Student: The target is V-type proton ATPase subunit D, with this sequence: MSGKDRIEIFPSRMAQTIMKARLKGAQTGRNLLKKKSDALTLRFRQILKKIIETSFVTLDEAIKITNRRVNAIEHVIIPRIERTLAYIITELDEREREEFYRLKKIQEKKKILKEKSEKDLEQRRAAGEVLEPANLLAEEKDEDLLFE

The starting design is a 77-residue minibinder: SYDAQFADDAAMRKKLRKIARETKDPEVKNLAEQLVLALQYADVLTRIYLDPGNIDGFDEKMAKLQKIKAEMDELAQ

The predicted pose of the binder on its target:
Amino acid sequence: MSGKDRIEIFPSRMAQTIMKARLKGAQTGRNLLKKKSDALTLRFRQILKKIIETSFVTLDEAIKITNRRVNAIEHVIIPRIERTLAYIITELDEREREEFYRLKKIQEKKKILKEKSEKDLEQRRAAGEVLEPANLLAEEKDEDLLFE
Amino acid sequence: SYDAQFADDAAMRKKLRKIARETKDPEVKNLAEQLVLALQYADVLTRIYLDPGNIDGFDEKMAKLQKIKAEMDELAQ
């Protein structure tokens, strides 16, 4: 393999979509070119049986070049795209796992803070603290105005 | 290098076009013309997918591929 294992690209969902489409396009193009090369080879062999021209050396060389181009697309270009797609998928999966754990960590912190607040209130009730009824009308407009 | 590959393919297309102009055999002419188009298709395909994240001129090159395919299909009749 050449020193280019994959194409340098920032892994994003757009990059994944583009790379999937490019891989399919390269495979479709390779398949078309291979079928065309095989058909032209057959036609050339039929012409050789009928007449011989000095141009046949050049035509034979052109067919061989075309097959080399098909092989390069199959064995160099397509695998390079495949490795790039795999990289993008892996990076996107890792980002999803990181986001999942970040959200789970936030939920756990909220649970811990809620439990601490409930323990503090219970300790204050056990110590005989009296809650003032007048605070019911001063209810939580500051919570209605979430600043964050 | 791919620049050398493209230059070699251009030189071969020039030889094939000369054959197509000079041959007296219509089957040889048709074959040479189809080989020009196949090499052209291969070069455009290679240019597109050598750097597939690059979108500069992608739509134009895809349209060129479709045109070359249609020309090959017409000659294959």

How does it sit?

Tutor: All structures and outcomes here are predictions, with no affinity measurements behind them. The binder's helix 2 lies along the target's helices, with Leu31 against target Leu40, Phe44, Ile47 and Leu59, and Leu45 and Tyr49 near target Gly29 and Ala26. Helix 1 follows the target from Ser55 to Arg69, while helix 3 reaches its Arg22, Leu32 and Lys36.

Student: What do p.Gln34Glu and p.Ala38Ser do in helix 2?

Tutor: The pair is computed to be neutral, so the start stays. Glu34 replaces a hydrogen bond to target Lys36 with salt bridges to Lys36 and Arg43, while Ser38, like alanine, only grazes the target. The new charge pairs may merely repay the cost of shedding water.

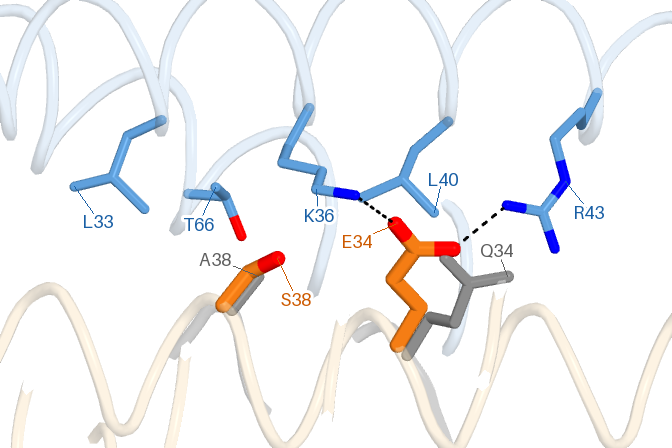
Mutations p.Gln34Glu and p.Ala38Ser, with old side chains gray, new ones orange, and target residues including Lys36, Leu40 and Arg43 blue. These views use one predicted model apiece and draw its polar contacts as dashes; the discussion ignores those that don't recur across predictions.

Student: And p.Leu50Gly with p.Phe58Tyr?

Tutor: This is computed to be favorable and becomes the best design so far. In the binder's loop, Leu50 hardly reaches target Arg80, whereas Gly50 makes a backbone hydrogen bond to it. Either ring at 58, in helix 3, rests on target Arg22. Glycine's flexibility may help the loop settle, but neither mutation is tested alone.

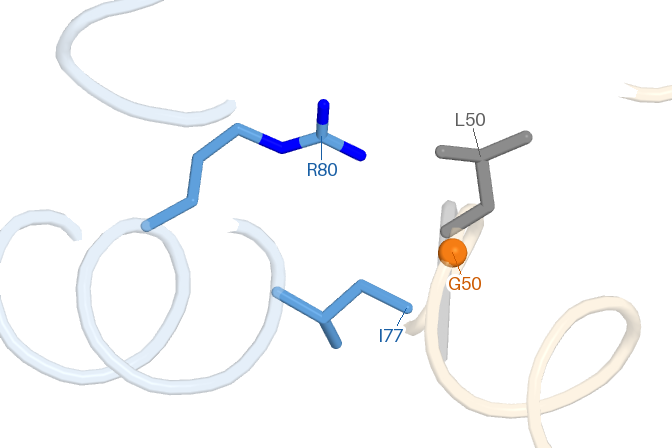
Mutation p.Leu50Gly beside target Ile77 and Arg80.

Student: What about p.Asp8Glu in helix 1?

Tutor: It is computed to be neutral and is set aside. Asp8 has no steady partner, while the longer glutamate reaches target Ile65 and forms salt bridges with Arg68 and Arg69. Added contacts need not improve a design.

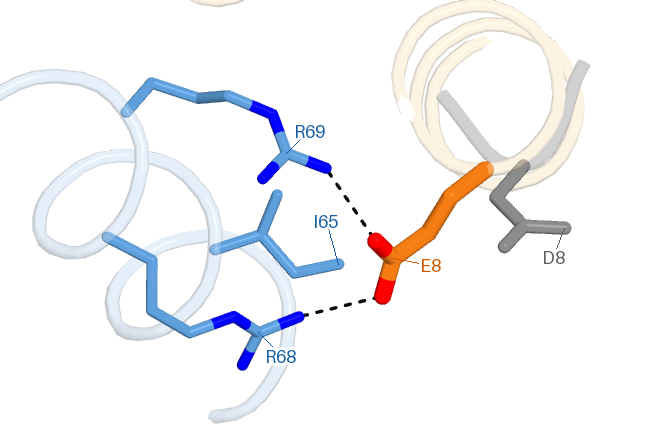
Mutation p.Asp8Glu with target Ile65, Arg68 and Arg69.

Student: How does p.Pro52Tyr fare in the loop?

Tutor: The computed effect is neutral, so proline stays. Tyrosine adds packing on target Ile9 and Ile18 but gives up Ile81 and proline's backbone hydrogen bond to Arg22, plausibly an even trade.

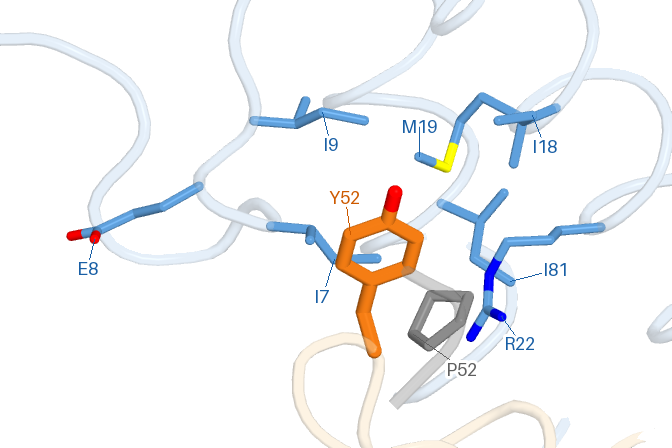
Mutation p.Pro52Tyr among target Ile9, Ile18, Arg22 and Ile81.

Student: And p.Leu31Asn with p.Asp43Pro, both in helix 2?

Tutor: They are computed to be strongly unfavorable. Asn31 keeps target Leu40 but loses Phe44, Ile47 and Leu59. Binder position 43 has no stable contact either way. A polar residue probably suits that greasy patch poorly, though proline could also distort the helix.

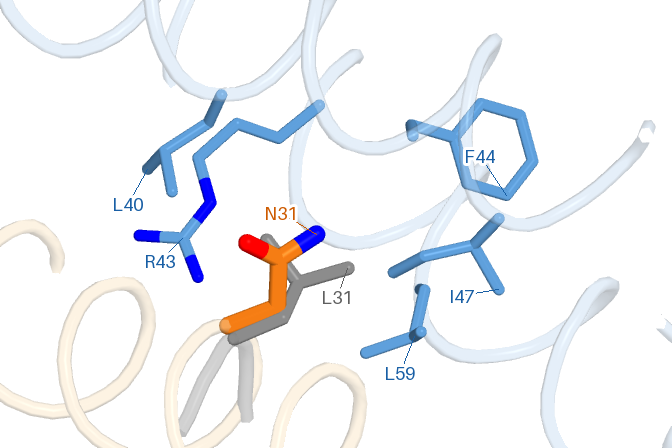
Mutation p.Leu31Asn facing target Leu40, Phe44, Ile47 and Leu59.

Student: What of p.Leu31Lys with p.Asp73Glu?

Tutor: That design is computed to be unfavorable. Lys31 loses the same hydrophobic partners and brings its positive charge close to target Arg43, which may repel it. Binder position 73, in helix 3, remains without a steady partner.

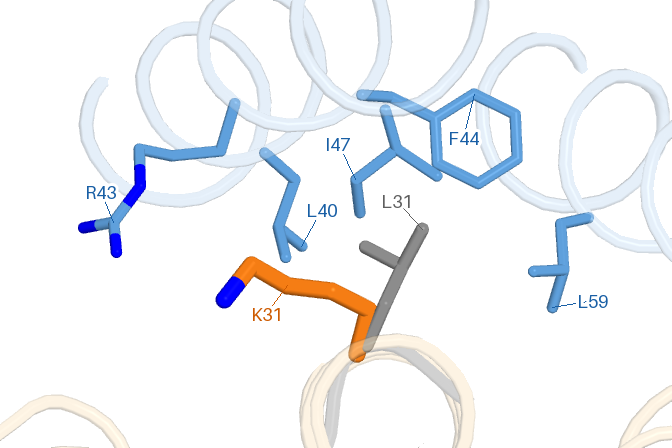
Mutation p.Leu31Lys near target Leu40, Arg43 and Phe44.

Student: How about p.Leu45Thr and p.Tyr49Leu, further along helix 2?

Tutor: Together they are computed to be unfavorable. Leu45 lies against target Gly29, Leu33 and Ile73, but threonine only brushes Ile73. Leu49 keeps target Arg22 and Ala26 while losing Gly25 and Ile81. The smaller side chains seem to leave this surface underfilled.

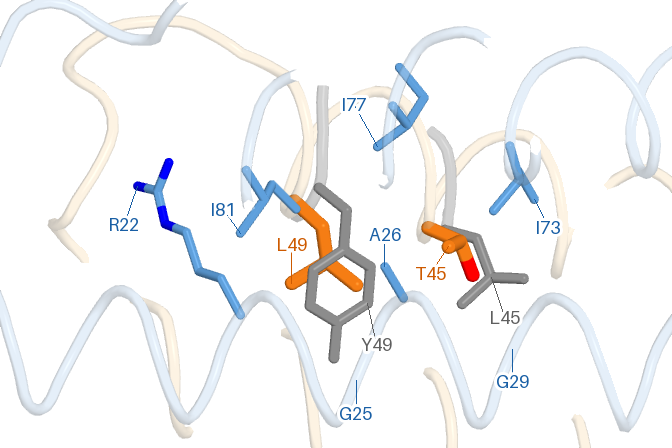
Mutations p.Leu45Thr and p.Tyr49Leu with target Ala26, Gly29, Ile73 and Ile81.

Student: And p.Leu31Gln with p.Leu39Tyr?

Tutor: These are computed to be strongly unfavorable. No reliable bound arrangement emerges, so new contacts cannot explain it. Both helix 2 leucines supply hydrophobic packing beforehand, Leu39 against target Ile65, and either replacement could be responsible.

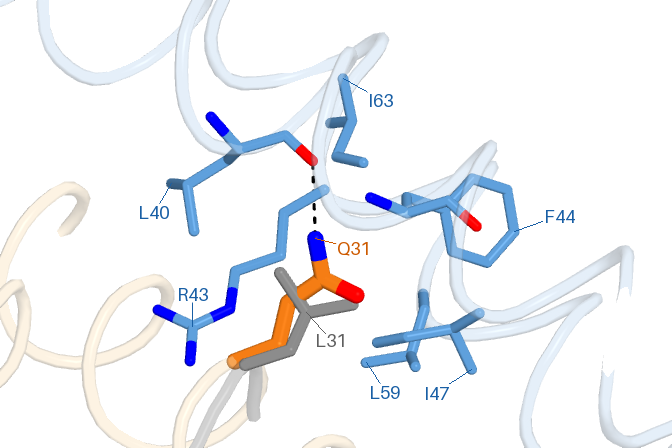
Mutation p.Leu31Gln with target Leu40, Phe44, Ile47 and Leu59.

Student: What does p.Asp51Gln do in the loop?

Tutor: It is computed to be neutral and is not kept. Unlike aspartate, Gln51 makes a backbone hydrogen bond to target Arg22, but binder Pro52 loses its own, suggesting a reshuffle around that arginine.

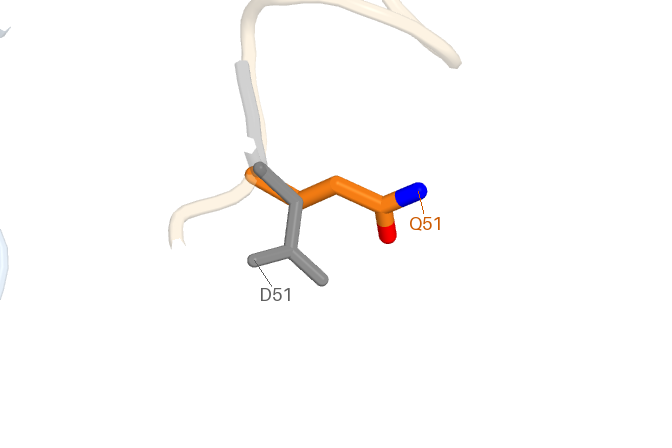
Mutation p.Asp51Gln, with no target residue near enough to draw.

Student: And p.Asp25Ser, in the loop before helix 2?

Tutor: Computed to be favorable, it joins the best design so far. Both residues only skim the target, but binder Thr23 now hydrogen-bonds to target Glu53. Removing a negative charge near that glutamate may let the loop approach.

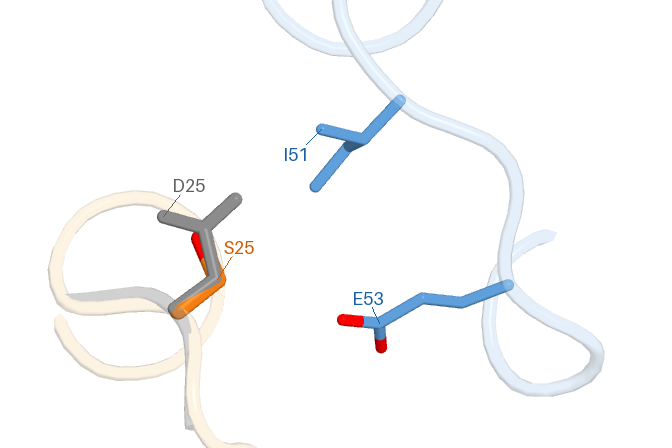
Mutation p.Asp25Ser near target Ile51 and Glu53.

Student: What comes of p.Gln34His with p.Met72Glu?

Tutor: The result is computed to be neutral, and neither is retained. His34 stays on target Leu40 but loses the hydrogen bond to Lys36. In helix 3, Glu72 swaps methionine's packing on that lysine for a salt bridge, so the changes may offset each other.

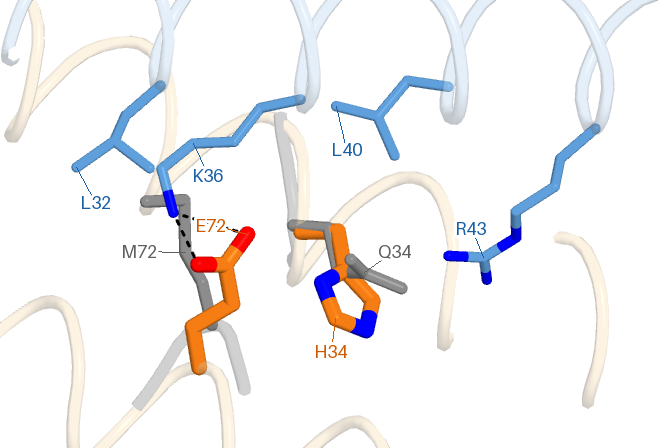
Mutations p.Gln34His and p.Met72Glu around target Lys36 and Leu40.

Student: Suppose p.Asp8Glu comes with p.Leu45Phe?

Tutor: That combination is computed to be favorable, and both carry forward. Glu8 again reaches target Ile65, Arg68 and Arg69. Phe45 keeps leucine's contacts with target Gly29 and Ile73 and adds Ala26 and Ile77. Since p.Asp8Glu alone is neutral in an earlier design, the ring is the likelier contributor, perhaps filling the room that glycine and alanine leave.

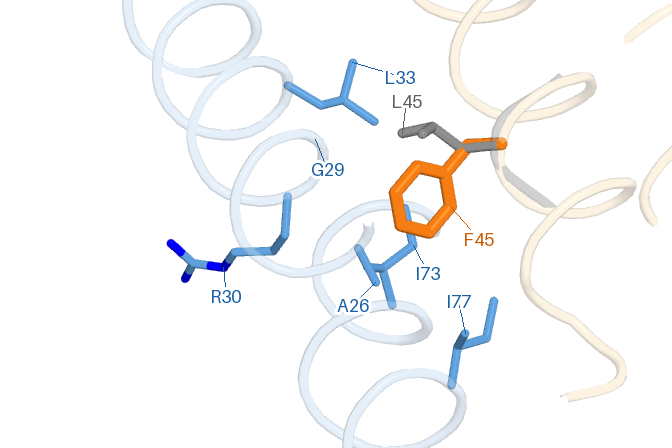
Mutation p.Leu45Phe against target Ala26, Gly29, Ile73 and Ile77.

Student: And p.Lys15Tyr with p.Pro52Trp?

Tutor: They are computed to be neutral, leaving the best design so far unchanged. In helix 1, Tyr15 loses most of lysine's contact with target Thr58. Trp52 leaves target Arg80, Ile81 and Thr84 to lie on Ile7, Met19 and Arg22, apparently exchanging one surface for another.

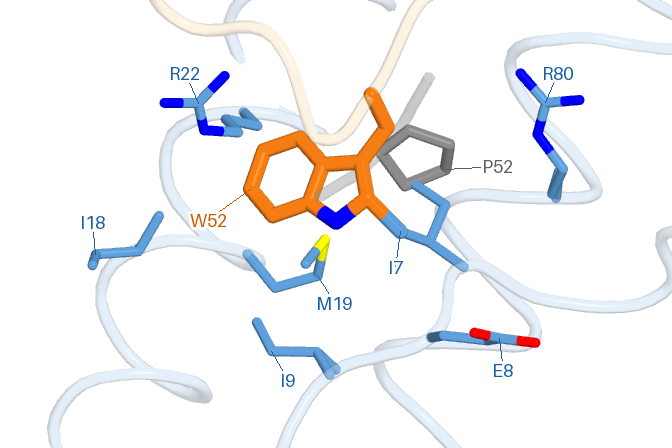
Mutation p.Pro52Trp near target Ile7, Met19, Arg22 and Arg80.

Student: How does p.Ile55Asn compare?

Tutor: This loop mutation is computed to be neutral and is left out. Asparagine hydrogen-bonds to target Arg22, which isoleucine scarcely meets. However, binder Ile48 and Gly50 lose their backbone bonds to the target, possibly cancelling the gain.

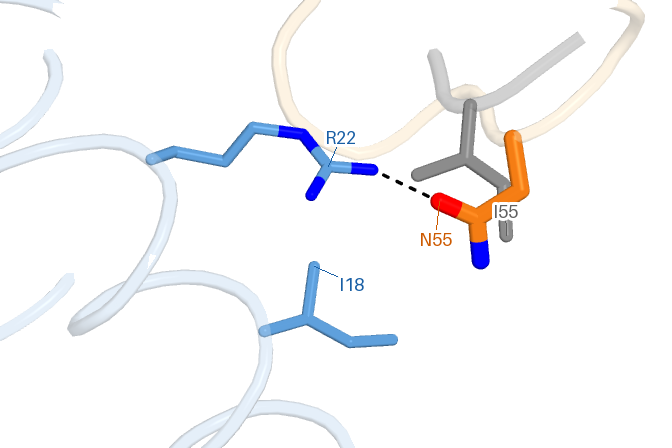
Mutation p.Ile55Asn beside target Ile18 and Arg22.

Student: What about p.Ala32Leu with p.Met72Tyr?

Tutor: The pair is computed to be strongly unfavorable. In helix 2, Leu32 presses on target Leu59, which alanine only grazes, while Tyr72 keeps the contact with target Lys36. Binder Ile19, Thr23 and Glu27 each lose a contact, so bulk at 32 may wedge that end away, though tyrosine could share the blame.

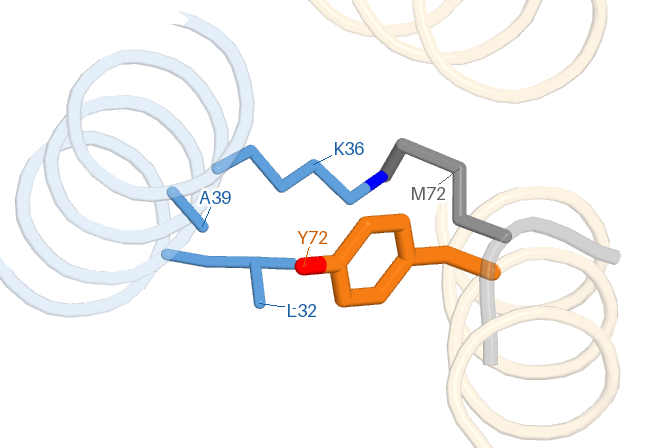
Mutation p.Met72Tyr with target Leu32, Lys36 and Ala39.

Student: And p.Leu16Phe with p.Pro52Val?

Tutor: These are also computed to be strongly unfavorable. Phe16 keeps target Ala62 and adds Thr58, but its helix 1 neighbors Glu8 and Met12 lose some packing. Val52 gives up proline's contacts and meets only target Ile7. Crowding in the helix, a reshaped loop, or both may be at fault.

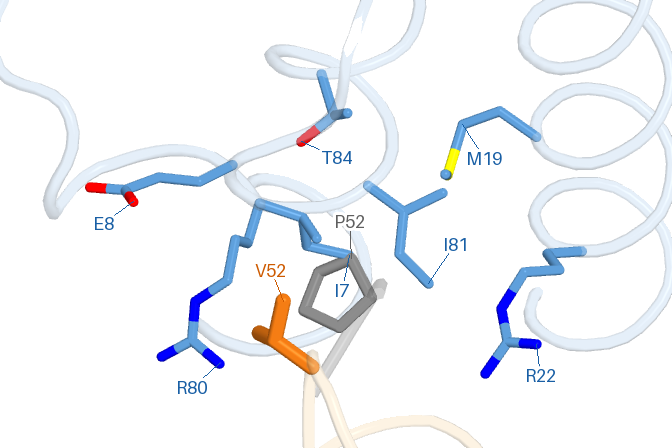
Mutation p.Pro52Val among target Ile7, Arg22, Arg80 and Ile81.

Student: How do p.Ala42Val and p.Phe45Gln fare in helix 2?

Tutor: Their computed effect is strongly unfavorable. Val42 keeps target Arg69 and adds Leu33, while Gln45 retains only target Gly29 from the ring's partners. Losing hydrophobic coverage probably hurts, and branched valine may also fit the helix poorly.

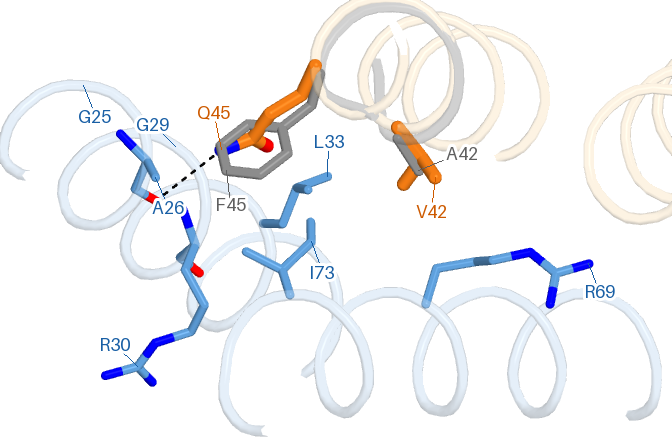
Mutations p.Ala42Val and p.Phe45Gln with target Gly29, Leu33, Arg69 and Ile73.

Student: What does p.Gln5Thr do in helix 1?

Tutor: It is computed to be neutral, so glutamine remains. Both side chains rest on target Arg69, which suggests a tolerant position.

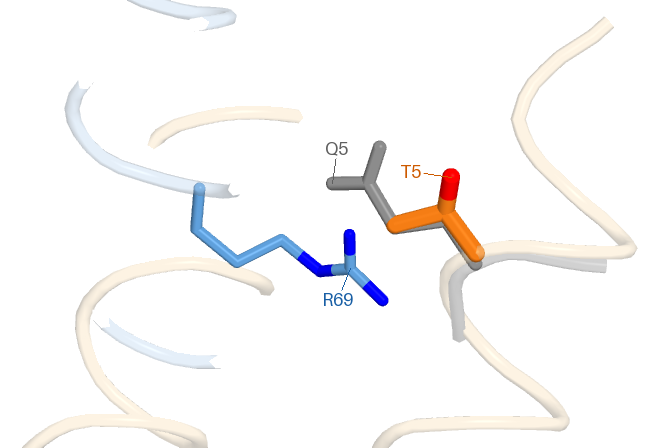
Mutation p.Gln5Thr beside target Arg69.

Student: And p.Gln5Met with p.Ala42Ile?

Tutor: This design is computed to be unfavorable. Both positions still touch target Arg69, and Ile42 adds target Leu33 and Thr66. Yet binder Asp9 and Leu39 lose packing on target Arg69 and Thr66, respectively. Isoleucine may crowd its neighbors, though its effect is not isolated.

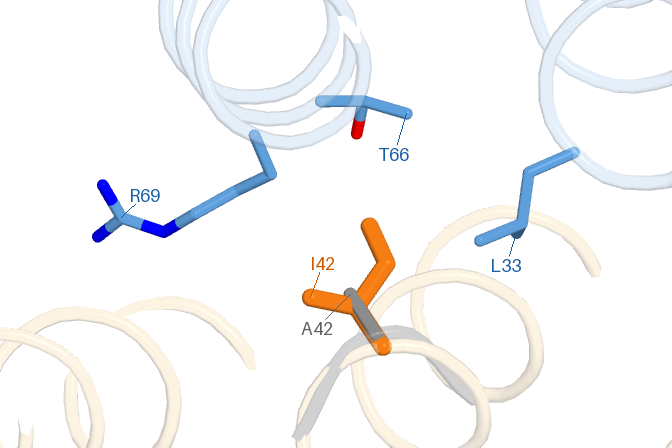
Mutation p.Ala42Ile among target Leu33, Thr66 and Arg69.

Student: Which design ranks highest overall?

Tutor: The one carrying p.Asp8Glu, p.Asp25Ser, p.Leu45Phe, p.Leu50Gly and p.Phe58Tyr. It is computed to be strongly favorable relative to the start, with a confidently predicted interface. Its sequence is: SYDAQFAEDAAMRKKLRKIARETKSPEVKNLAEQLVLALQYADVFTRIYGDPGNIDGYDEKMAKLQKIKAEMDELAQ

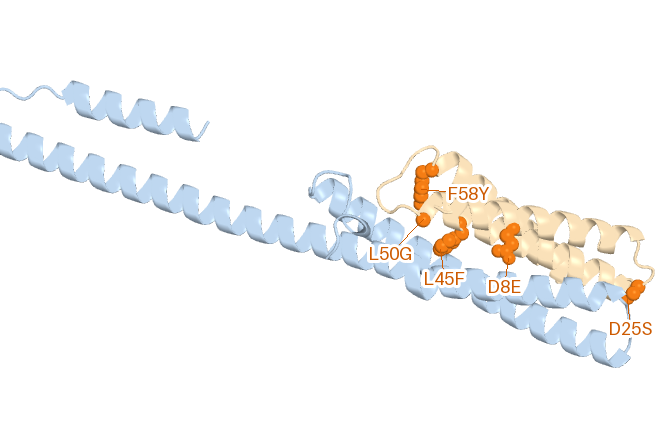
The whole final complex, with the target pale blue, the binder pale orange, and side chains that differ from the start as orange spheres.

Student: So what does this target want from a binder?

Tutor: The predictions favor a hydrophobic face on helix 2: Leu31 on target Leu40, Phe44 and Ile47, and the rings of Phe45 and Tyr49 over target Gly25, Ala26, Gly29 and nearby isoleucines. Binder Met12, Leu35, Leu39 and Tyr41 extend that packing. In the binder's loops, they favor uncharged serine at 25 and glycine at 50, the latter seen only alongside Tyr58.

They disfavor designs with polar residues at binder positions 31 or 45, proline within helix 2, or extra bulk at 16, 32 or 42, although all that evidence comes from paired mutations. Extra salt bridges or hydrogen bonds alone bring no dependable gain in predicted binding.